User: The target is an Smr domain-containing protein from unclassified Flavobacteriales.

Target sequence: MTKRFIKKYQPTLELDLHGIQHREVFVLVEDFVLKNQNQLPLKIITGNSEKMKSIVINVLNQHQFNYLNGDYYNRGYIDVLN

Starting antibody Fv, numbered sequentially along each chain: VH: EVQLVQSGAEVKKPGASVKVSCKASGYSFTYYTIHWVRQAPGQGLEWIGGILPPTSVTIYRRKFQGRVTMTADTSTSTVYMELSSLRSEDTAVYYCARNYAGRLPYWGQGTLVTVSS VL: DVQVTQSPSSLSASVGDRVTITCRSSQSLQNDKGVDMLSWYLHKPGKAPQLLIYEASTRASGVPDRFSGSGSGTDFTLTISSLQPEDFATYYCMQSESYLWTFGQGTKVEIK

Co-folded model of the target and the binder:
Amino acid sequence: MTKRFIKKYQPTLELDLHGIQHREVFVLVEDFVLKNQNQLPLKIITGNSEKMKSIVINVLNQHQFNYLNGDYYNRGYIDVLN
Amino acid sequence: EVQLVQSGAEVKKPGASVKVSCKASGYSFTYYTIHWVRQAPGQGLEWIGGILPPTSVTIYRRKFQGRVTMTADTSTSTVYMELSSLRSEDTAVYYCARNYAGRLPYWGQGTLVTVSS
Amino acid sequence: DVQVTQSPSSLSASVGDRVTITCRSSQSLQNDKGVDMLSWYLHKPGKAPQLLIYEASTRASGVPDRFSGSGSGTDFTLTISSLQPEDFATYYCMQSESYLWTFGQGTKVEIK
Repeated sequence: MTKRFIKKYQPTLELDLHGIQHREVFVLVEDFVLKNQNQLPLKIITGNSEKMKSIVINVLNQHQFNYLNGDYYNRGYIDVLN
Repeated sequence: EVQLVQSGAEVKKPGASVKVSCKASGYSFTYYTIHWVRQAPGQGLEWIGGILPPTSVTIYRRKFQGRVTMTADTSTSTVYMELSSLRSEDTAVYYCARNYAGRLPYWGQGTLVTVSS
Repeated sequence: DVQVTQSPSSLSASVGDRVTITCRSSQSLQNDKGVDMLSWYLHKPGKAPQLLIYEASTRASGVPDRFSGSGSGTDFTLTISSLQPEDFATYYCMQSESYLWTFGQGTKVEIK
């Protein structure tokens, strides 16, 4: 009898900041990463906005999260690591 | 698969309110904005606003500020849009749609709201 | 608010025709990295709108390659290279560069 493994992928939790005013971003990102820090990695969809990314990175640095700023082919997000 | 299922058609009198629901499934409900878009007969699509579950963060088009309220219930994966002080020109099909990266790839089936005297 | 205006408001065409629709924005839709926050939708009566193009020129998943988007900044074009029977619909552009999203008024493509 062939036993088939079905991989259970926990989808990465994502916060999509499109349509969110910059003044709200710091608090939203802070709540998101602190509330979900036991589910790392997390993803924050910033688009390619440098302003949005700088706000996100500031939050992550303040709370000492490691992160990666997208990859070579897609820079519209930040991965939040431990 | 991502699905957005809206409540059924409503008939209202001028001056009343309507509350349309949009139940989401097939994705993690929180942290993507849900937007509301309407189309009145013979008119184009009109963006109303959006809400970011599980938060109370909302953004409304200025035309609707003071008349629209959007809420979310994470326990049922449902967002609501309430439009008050209804007029005949509010007769429209109302859609909910889920944002992804500044675009709307997923839409509810639409809810017809008819305002008639 | 950012206004987006489509042209023409309607057109008649035959199957196989090349169709061009324009969208013009009152201000640049480029974000600070030069990405144009402009998307295109197809809408038929009784159905939900369908995303066709995002970021001005990227086709959404499952959208046929006869649909193409072009333009930058304030001026954008949707092209259907060879119109098919299922393409008779109303087309909308939408800007999402600002926090207050805006649809164009629509372009109805009718059978000739």

Expert: Every structure and outcome discussed here is predicted, and none is measured.

User: Are heavy Y32W, heavy T33Q and light Y99D tolerated together without loss of affinity?

Expert: No, predicted affinity is lost, so the start remains the baseline. The replacements enlarge an aromatic ring and lengthen a polar side chain in CDR-H1, and put an acid in CDR-L3. Neither design is placed reliably on the target, so contacts cannot explain the loss.

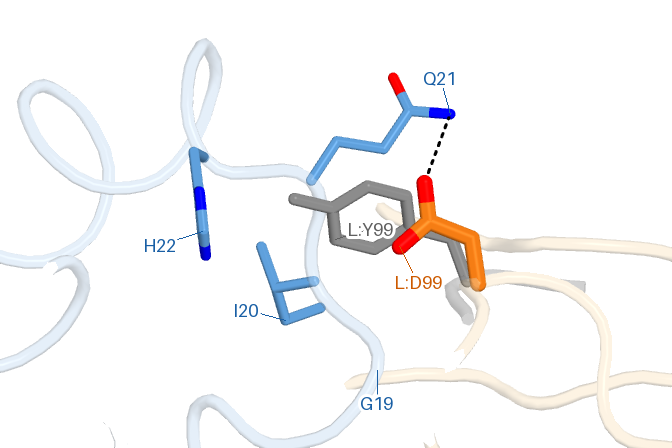
Light Y99D near target G19, I20, Q21 and H22, with the old side chain gray, the new one orange and target residues blue. Throughout, dashed lines are the polar contacts of just the one model drawn; the text counts only contacts that most of the models share.

User: Where does light Y99D alone land relative to the baseline?

Expert: Below it in predicted affinity. Trading this aromatic ring for a short, charged side chain is unfavorable by itself, though again there is no dependable structure to show why. The individual effects of the two heavy replacements remain unknown.

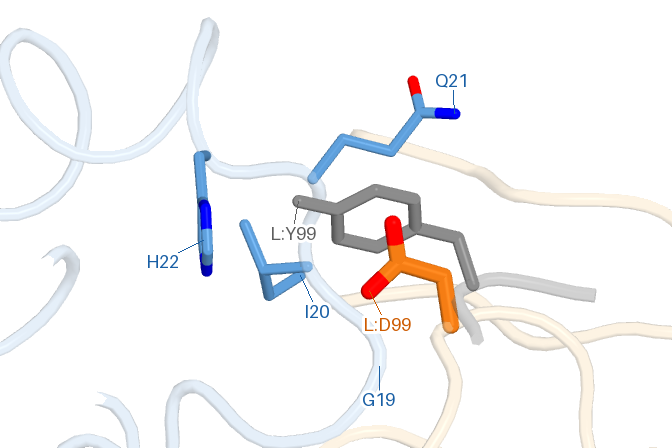
Light Y99D beside target G19, I20, Q21 and H22.

User: Does heavy T55R leave affinity unchanged?

Expert: No, predicted affinity actually increases, and this variant becomes the baseline. The complex now has a credible arrangement, with the CDR-H2 arginine resting against V27 in a target helix. Its length probably reaches surface that threonine cannot.

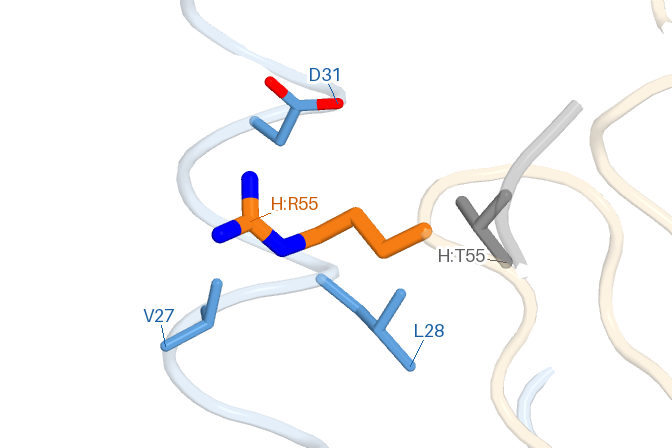
Heavy T55R with target V27, L28 and D31.

User: I'm curious whether heavy Y100M holds the target more firmly than the baseline does.

Expert: No, less firmly, according to the prediction. The CDR-H3 tyrosine lies against I45 on a target strand, whereas with methionine the binding arrangement becomes uncertain. A flexible hydrophobic chain seems a poor substitute for the flat ring, and tyrosine stays.

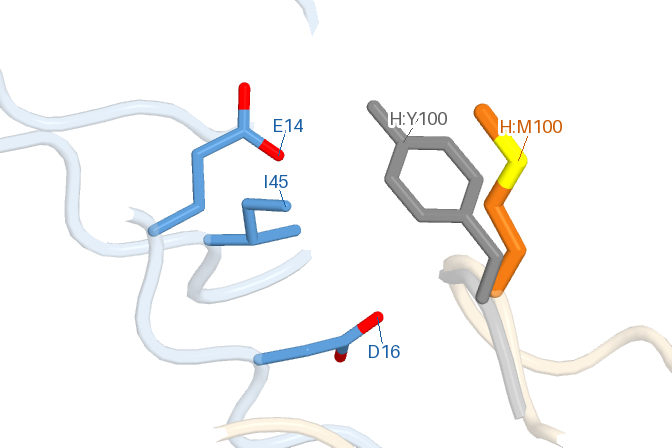
Heavy Y100M with target E14, D16 and I45.

User: Is heavy P54L tolerated without loss of affinity?

Expert: Yes, and predicted affinity even improves greatly, making this the baseline. Proline in CDR-H2 only grazes target L28, while leucine settles against target L28 and D31, probably filling spare room beside the helix.

Elsewhere, heavy R55 gains contact with target L28, and light N31 with target N48. Not every shift looks helpful: light K33 loses its packing against target E50, and light D32 comes close to that similarly charged residue.

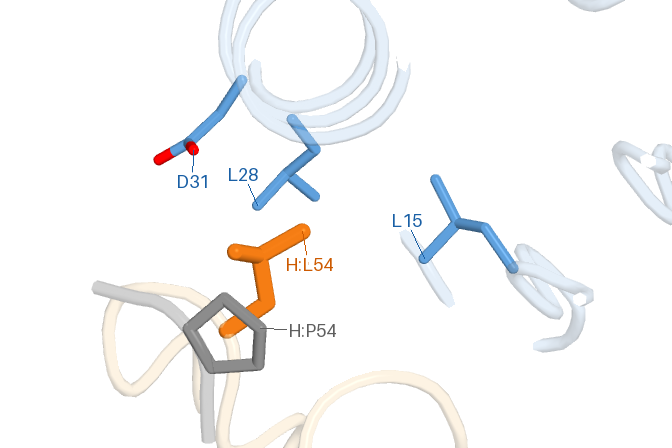
Heavy P54L with target L15, L28 and D31.

User: Where does the heavy R55N variant land?

Expert: Far below the baseline in predicted affinity. Arginine lies along target V27 and L28 and forms a salt bridge with target D31. With asparagine, no reliable arrangement emerges. A short, neutral amide presumably supplies neither the greasy stem nor the positive tip that suit this helix.

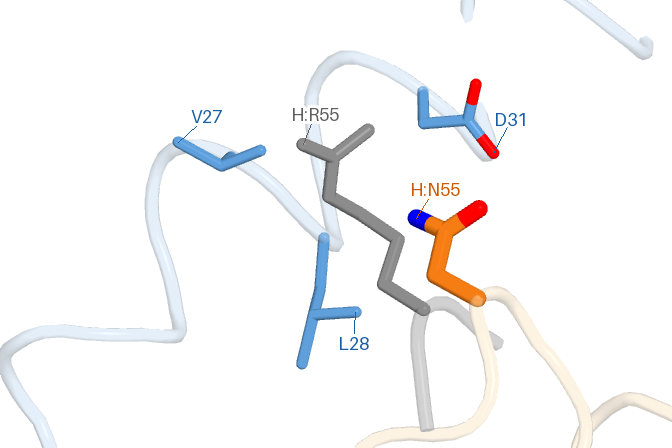
Heavy R55N with target V27, L28 and D31.

User: Does heavy Y32N leave affinity intact?

Expert: No, predicted affinity drops. The CDR-H1 tyrosine hydrogen-bonds to target E14 and leans on target D16, both strand residues. Asparagine hardly reaches either, and light Y99 also loses contact with target I20. An amide can form hydrogen bonds too, but this one appears too short for the job.

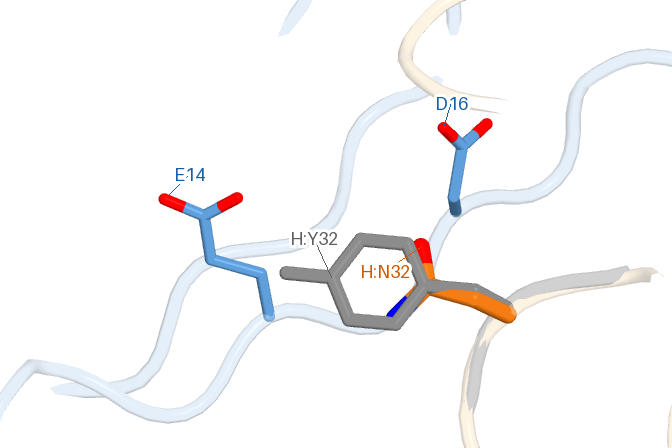
Heavy Y32N with target E14 and D16.

User: Does heavy L52K leave the target bound more firmly?

Expert: No, it is predicted to bind far less firmly. This CDR-H2 leucine nestles against target I20 and L28, and the lysine variant cannot be placed with confidence. The likely cost is pushing a charge, which needs water or a partner, into a hydrophobic patch.

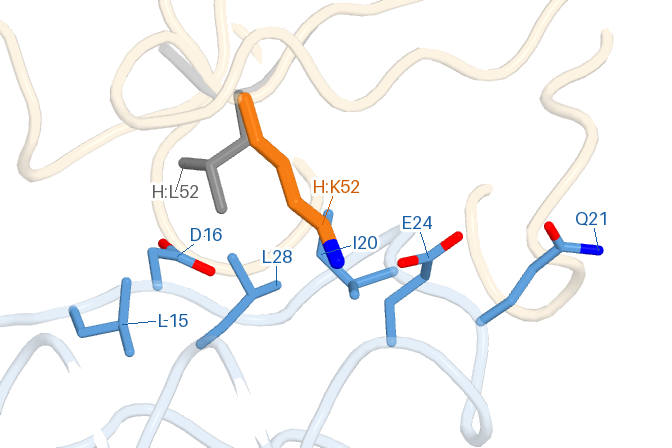
Heavy L52K laid onto the baseline's pose, with target L15, D16, I20, Q21, E24 and L28.

User: Is heavy Y100E tolerated?

Expert: No, predicted affinity falls sharply. The ring's contact with target I45 disappears, and glutamate merely brushes target D16. Repulsion between the acids may add to the damage, but neutral methionine also fares poorly here, which suggests that the ring itself matters.

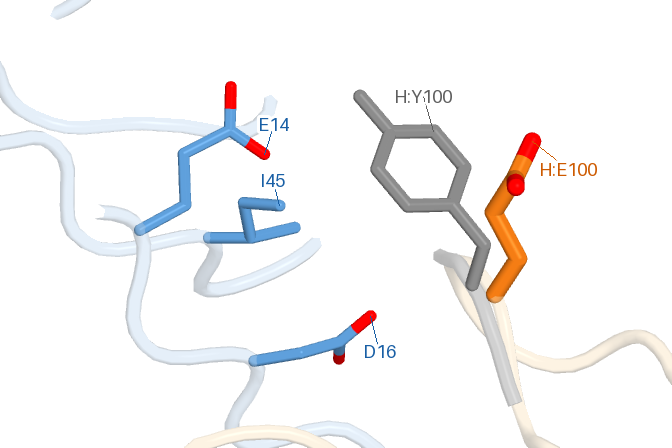
Heavy Y100E with target E14, D16 and I45.

User: Where does a variant with heavy L52I, light N31D and light K33L land?

Expert: Above the baseline in predicted affinity, so all three are carried forward. Heavy I52 keeps leucine's contact with target I20 but loses target L28. In CDR-L1, light D31 retains the packing against target loop residue N48 and adds a hydrogen bond to it.

Light K33 has salt bridges to target E50 and D71 but also sits near the positive target K53. Leucine exchanges those interactions for packing against target N48 and R75. Meanwhile, light M37 and the light S96 backbone pick up target H18, and light D32 leaves target S49. No single replacement can be credited from this variant.

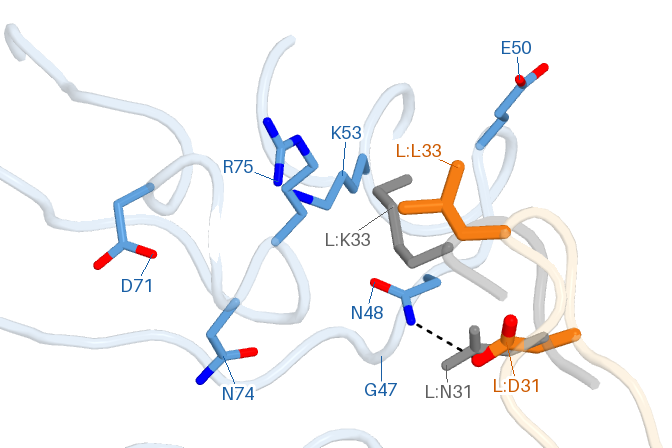
Light K33L and light N31D with target N48, E50, K53, D71 and R75.

User: Do heavy Y31F, heavy R55H and light D32S together leave affinity intact?

Expert: No, predicted affinity drops, and none is kept. In CDR-H1, phenylalanine preserves the packing against target L15 and F32 and the backbone hydrogen bond with target D16, but lacking a hydroxyl, it loses the bond to target N36.

Heavy H55 still touches target L28, but gives up target V27 and meets target D31 with a hydrogen bond in place of the salt bridge. Light S32 bonds to the target backbone at N48, whereas aspartate does so at E50. Any of these could contribute.

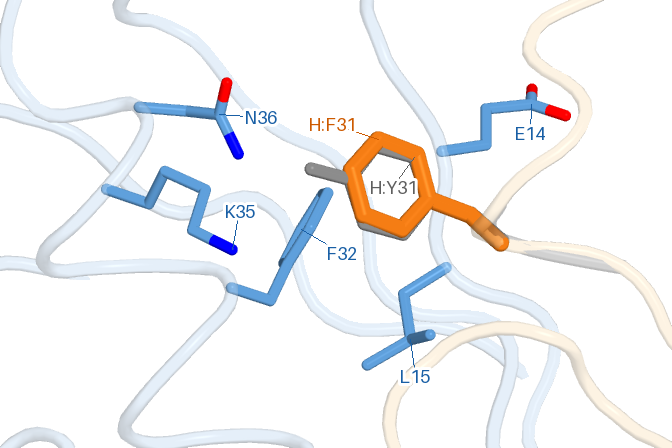
Heavy Y31F with target E14, L15, F32, K35 and N36.

User: I'm curious whether heavy I52L leaves the target bound more firmly.

Expert: Yes, more firmly in the prediction, and this becomes the baseline. Isoleucine touches only target I20, while the restored leucine spans target L15, I20 and L28. The gain comes even though light M37 and S96 let go of target H18, and light Y99 of target I20.

Leucine branches farther from the backbone, which seems to fit this patch better. It also suggests that the earlier triple variant owes its advantage to one or both light replacements.

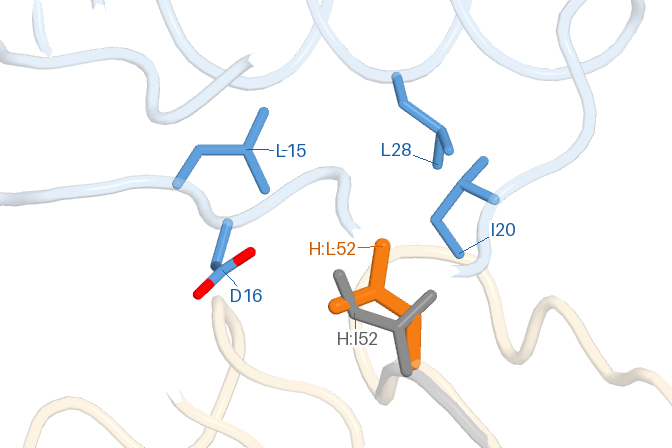
Heavy I52L with target L15, D16, I20 and L28.

User: Is heavy L54W tolerated without loss of affinity?

Expert: No, modelled affinity is lost. Leucine contacts target L15, L28 and D31. Tryptophan drops target L15, adds target F32 and K35, and hydrogen-bonds to the backbone of target L28, yet the broader contact does not pay. Since proline also does worse than leucine, a medium-sized aliphatic side chain appears to fit best.

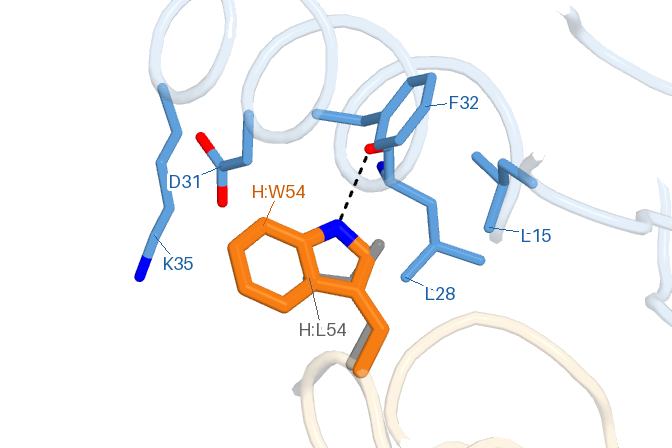
Heavy L54W with target L15, L28, D31, F32 and K35.

User: Where does the light V35L variant land?

Expert: About on par in predicted affinity, so the baseline keeps valine. Either side chain at this CDR-L1 position only skims target N48, and the extra carbon apparently finds little to do.

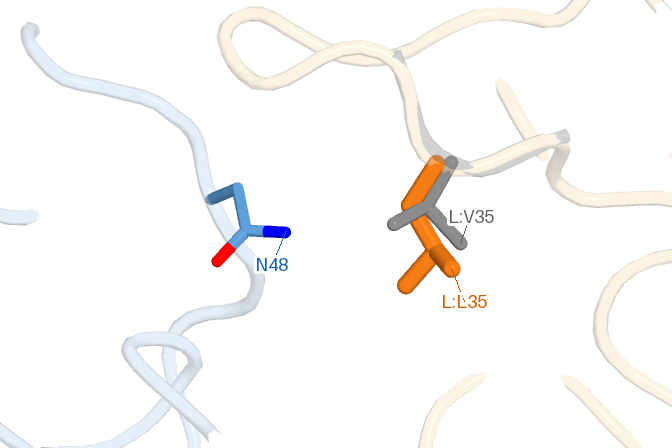
Light V35L with target N48.

User: Does heavy G102R leave affinity intact?

Expert: No, predicted affinity drops steeply. The CDR-H3 glycine scarcely meets target H18, whereas arginine presses against it, and heavy Y31 gains target L13. These added contacts do not explain the loss. The loop may need glycine's small size or backbone freedom.

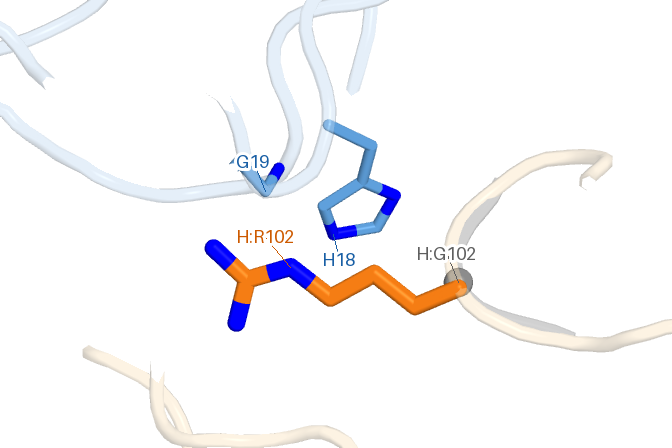
Heavy G102R with target H18 and G19.

User: Does heavy L52F hold the target more firmly than the baseline does?

Expert: No, it is expected to bind far less firmly. Phenylalanine touches the same target L15, I20 and L28 as leucine, but nearby heavy L54 loses target L15. The rigid ring may crowd the patch they share. Taken with isoleucine and lysine, this implies that shape matters here as well as hydrophobicity.

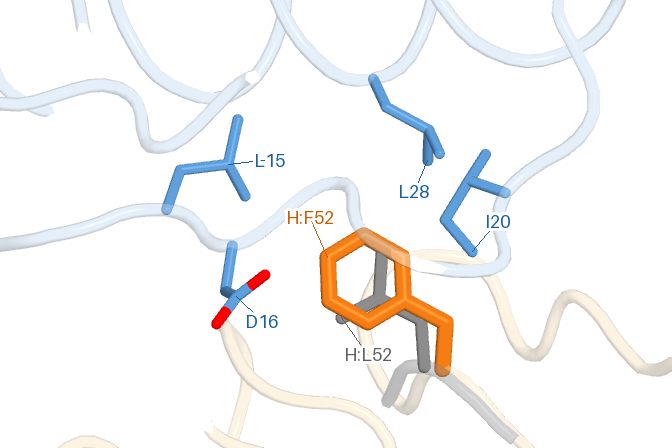
Heavy L52F with target L15, D16, I20 and L28.

User: Which design is best overall?

Expert: The variant carrying heavy P54L, heavy T55R, light N31D and light K33L, with heavy position 52 back at its original leucine. It is predicted to bind far better than the start, and its interface is modelled with confidence.

Its sequence: VH: EVQLVQSGAEVKKPGASVKVSCKASGYSFTYYTIHWVRQAPGQGLEWIGGILPLRSVTIYRRKFQGRVTMTADTSTSTVYMELSSLRSEDTAVYYCARNYAGRLPYWGQGTLVTVSS VL: DVQVTQSPSSLSASVGDRVTITCRSSQSLQDDLGVDMLSWYLHKPGKAPQLLIYEASTRASGVPDRFSGSGSGTDFTLTISSLQPEDFATYYCMQSESYLWTFGQGTKVEIK

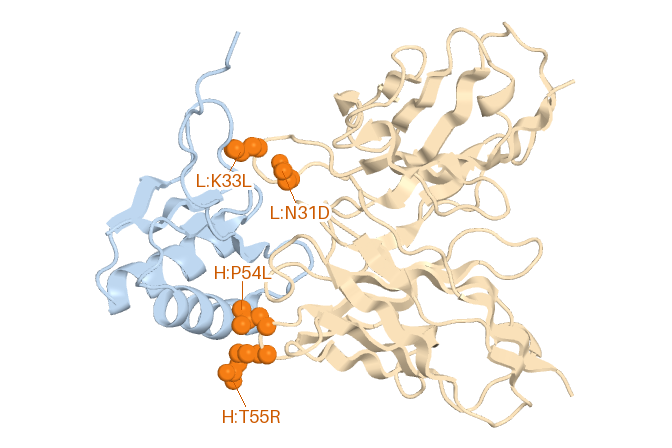
The whole final complex, with the target pale blue, the binder pale orange and side chains that differ from the start as orange spheres.

User: What does this target want from a binder?

Expert: The predictions favor a closely fitted CDR-H2 on the hydrophobic patch of target L15, I20 and L28. That means leucines at heavy 52 and 54, with arginine at heavy 55 to lie along the helix and pair with target D31.

Along the target's strands, they favor tyrosines at heavy 32, reaching target E14 and D16, and at heavy 100, covering target I45. Heavy Y31 links target L15, F32 and N36, though it is never varied alone. Heavy N99 and the heavy A101 backbone hydrogen-bond to target D16, but neither is tested.

On the target's loops, they favor tyrosine over aspartate at light 99, beside target G19 and Q21. Light D31 and L33, supported only as a pair, offer a hydrogen bond and packing around target N48 and R75.

The predictions argue against charge, beta-branching or an aromatic ring at heavy 52, proline or tryptophan at heavy 54, short amides at heavy 32 and 55, losing the ring at heavy 100, and arginine in place of glycine at heavy 102. Throughout, they favor side chains that fit over those that merely touch more of the target.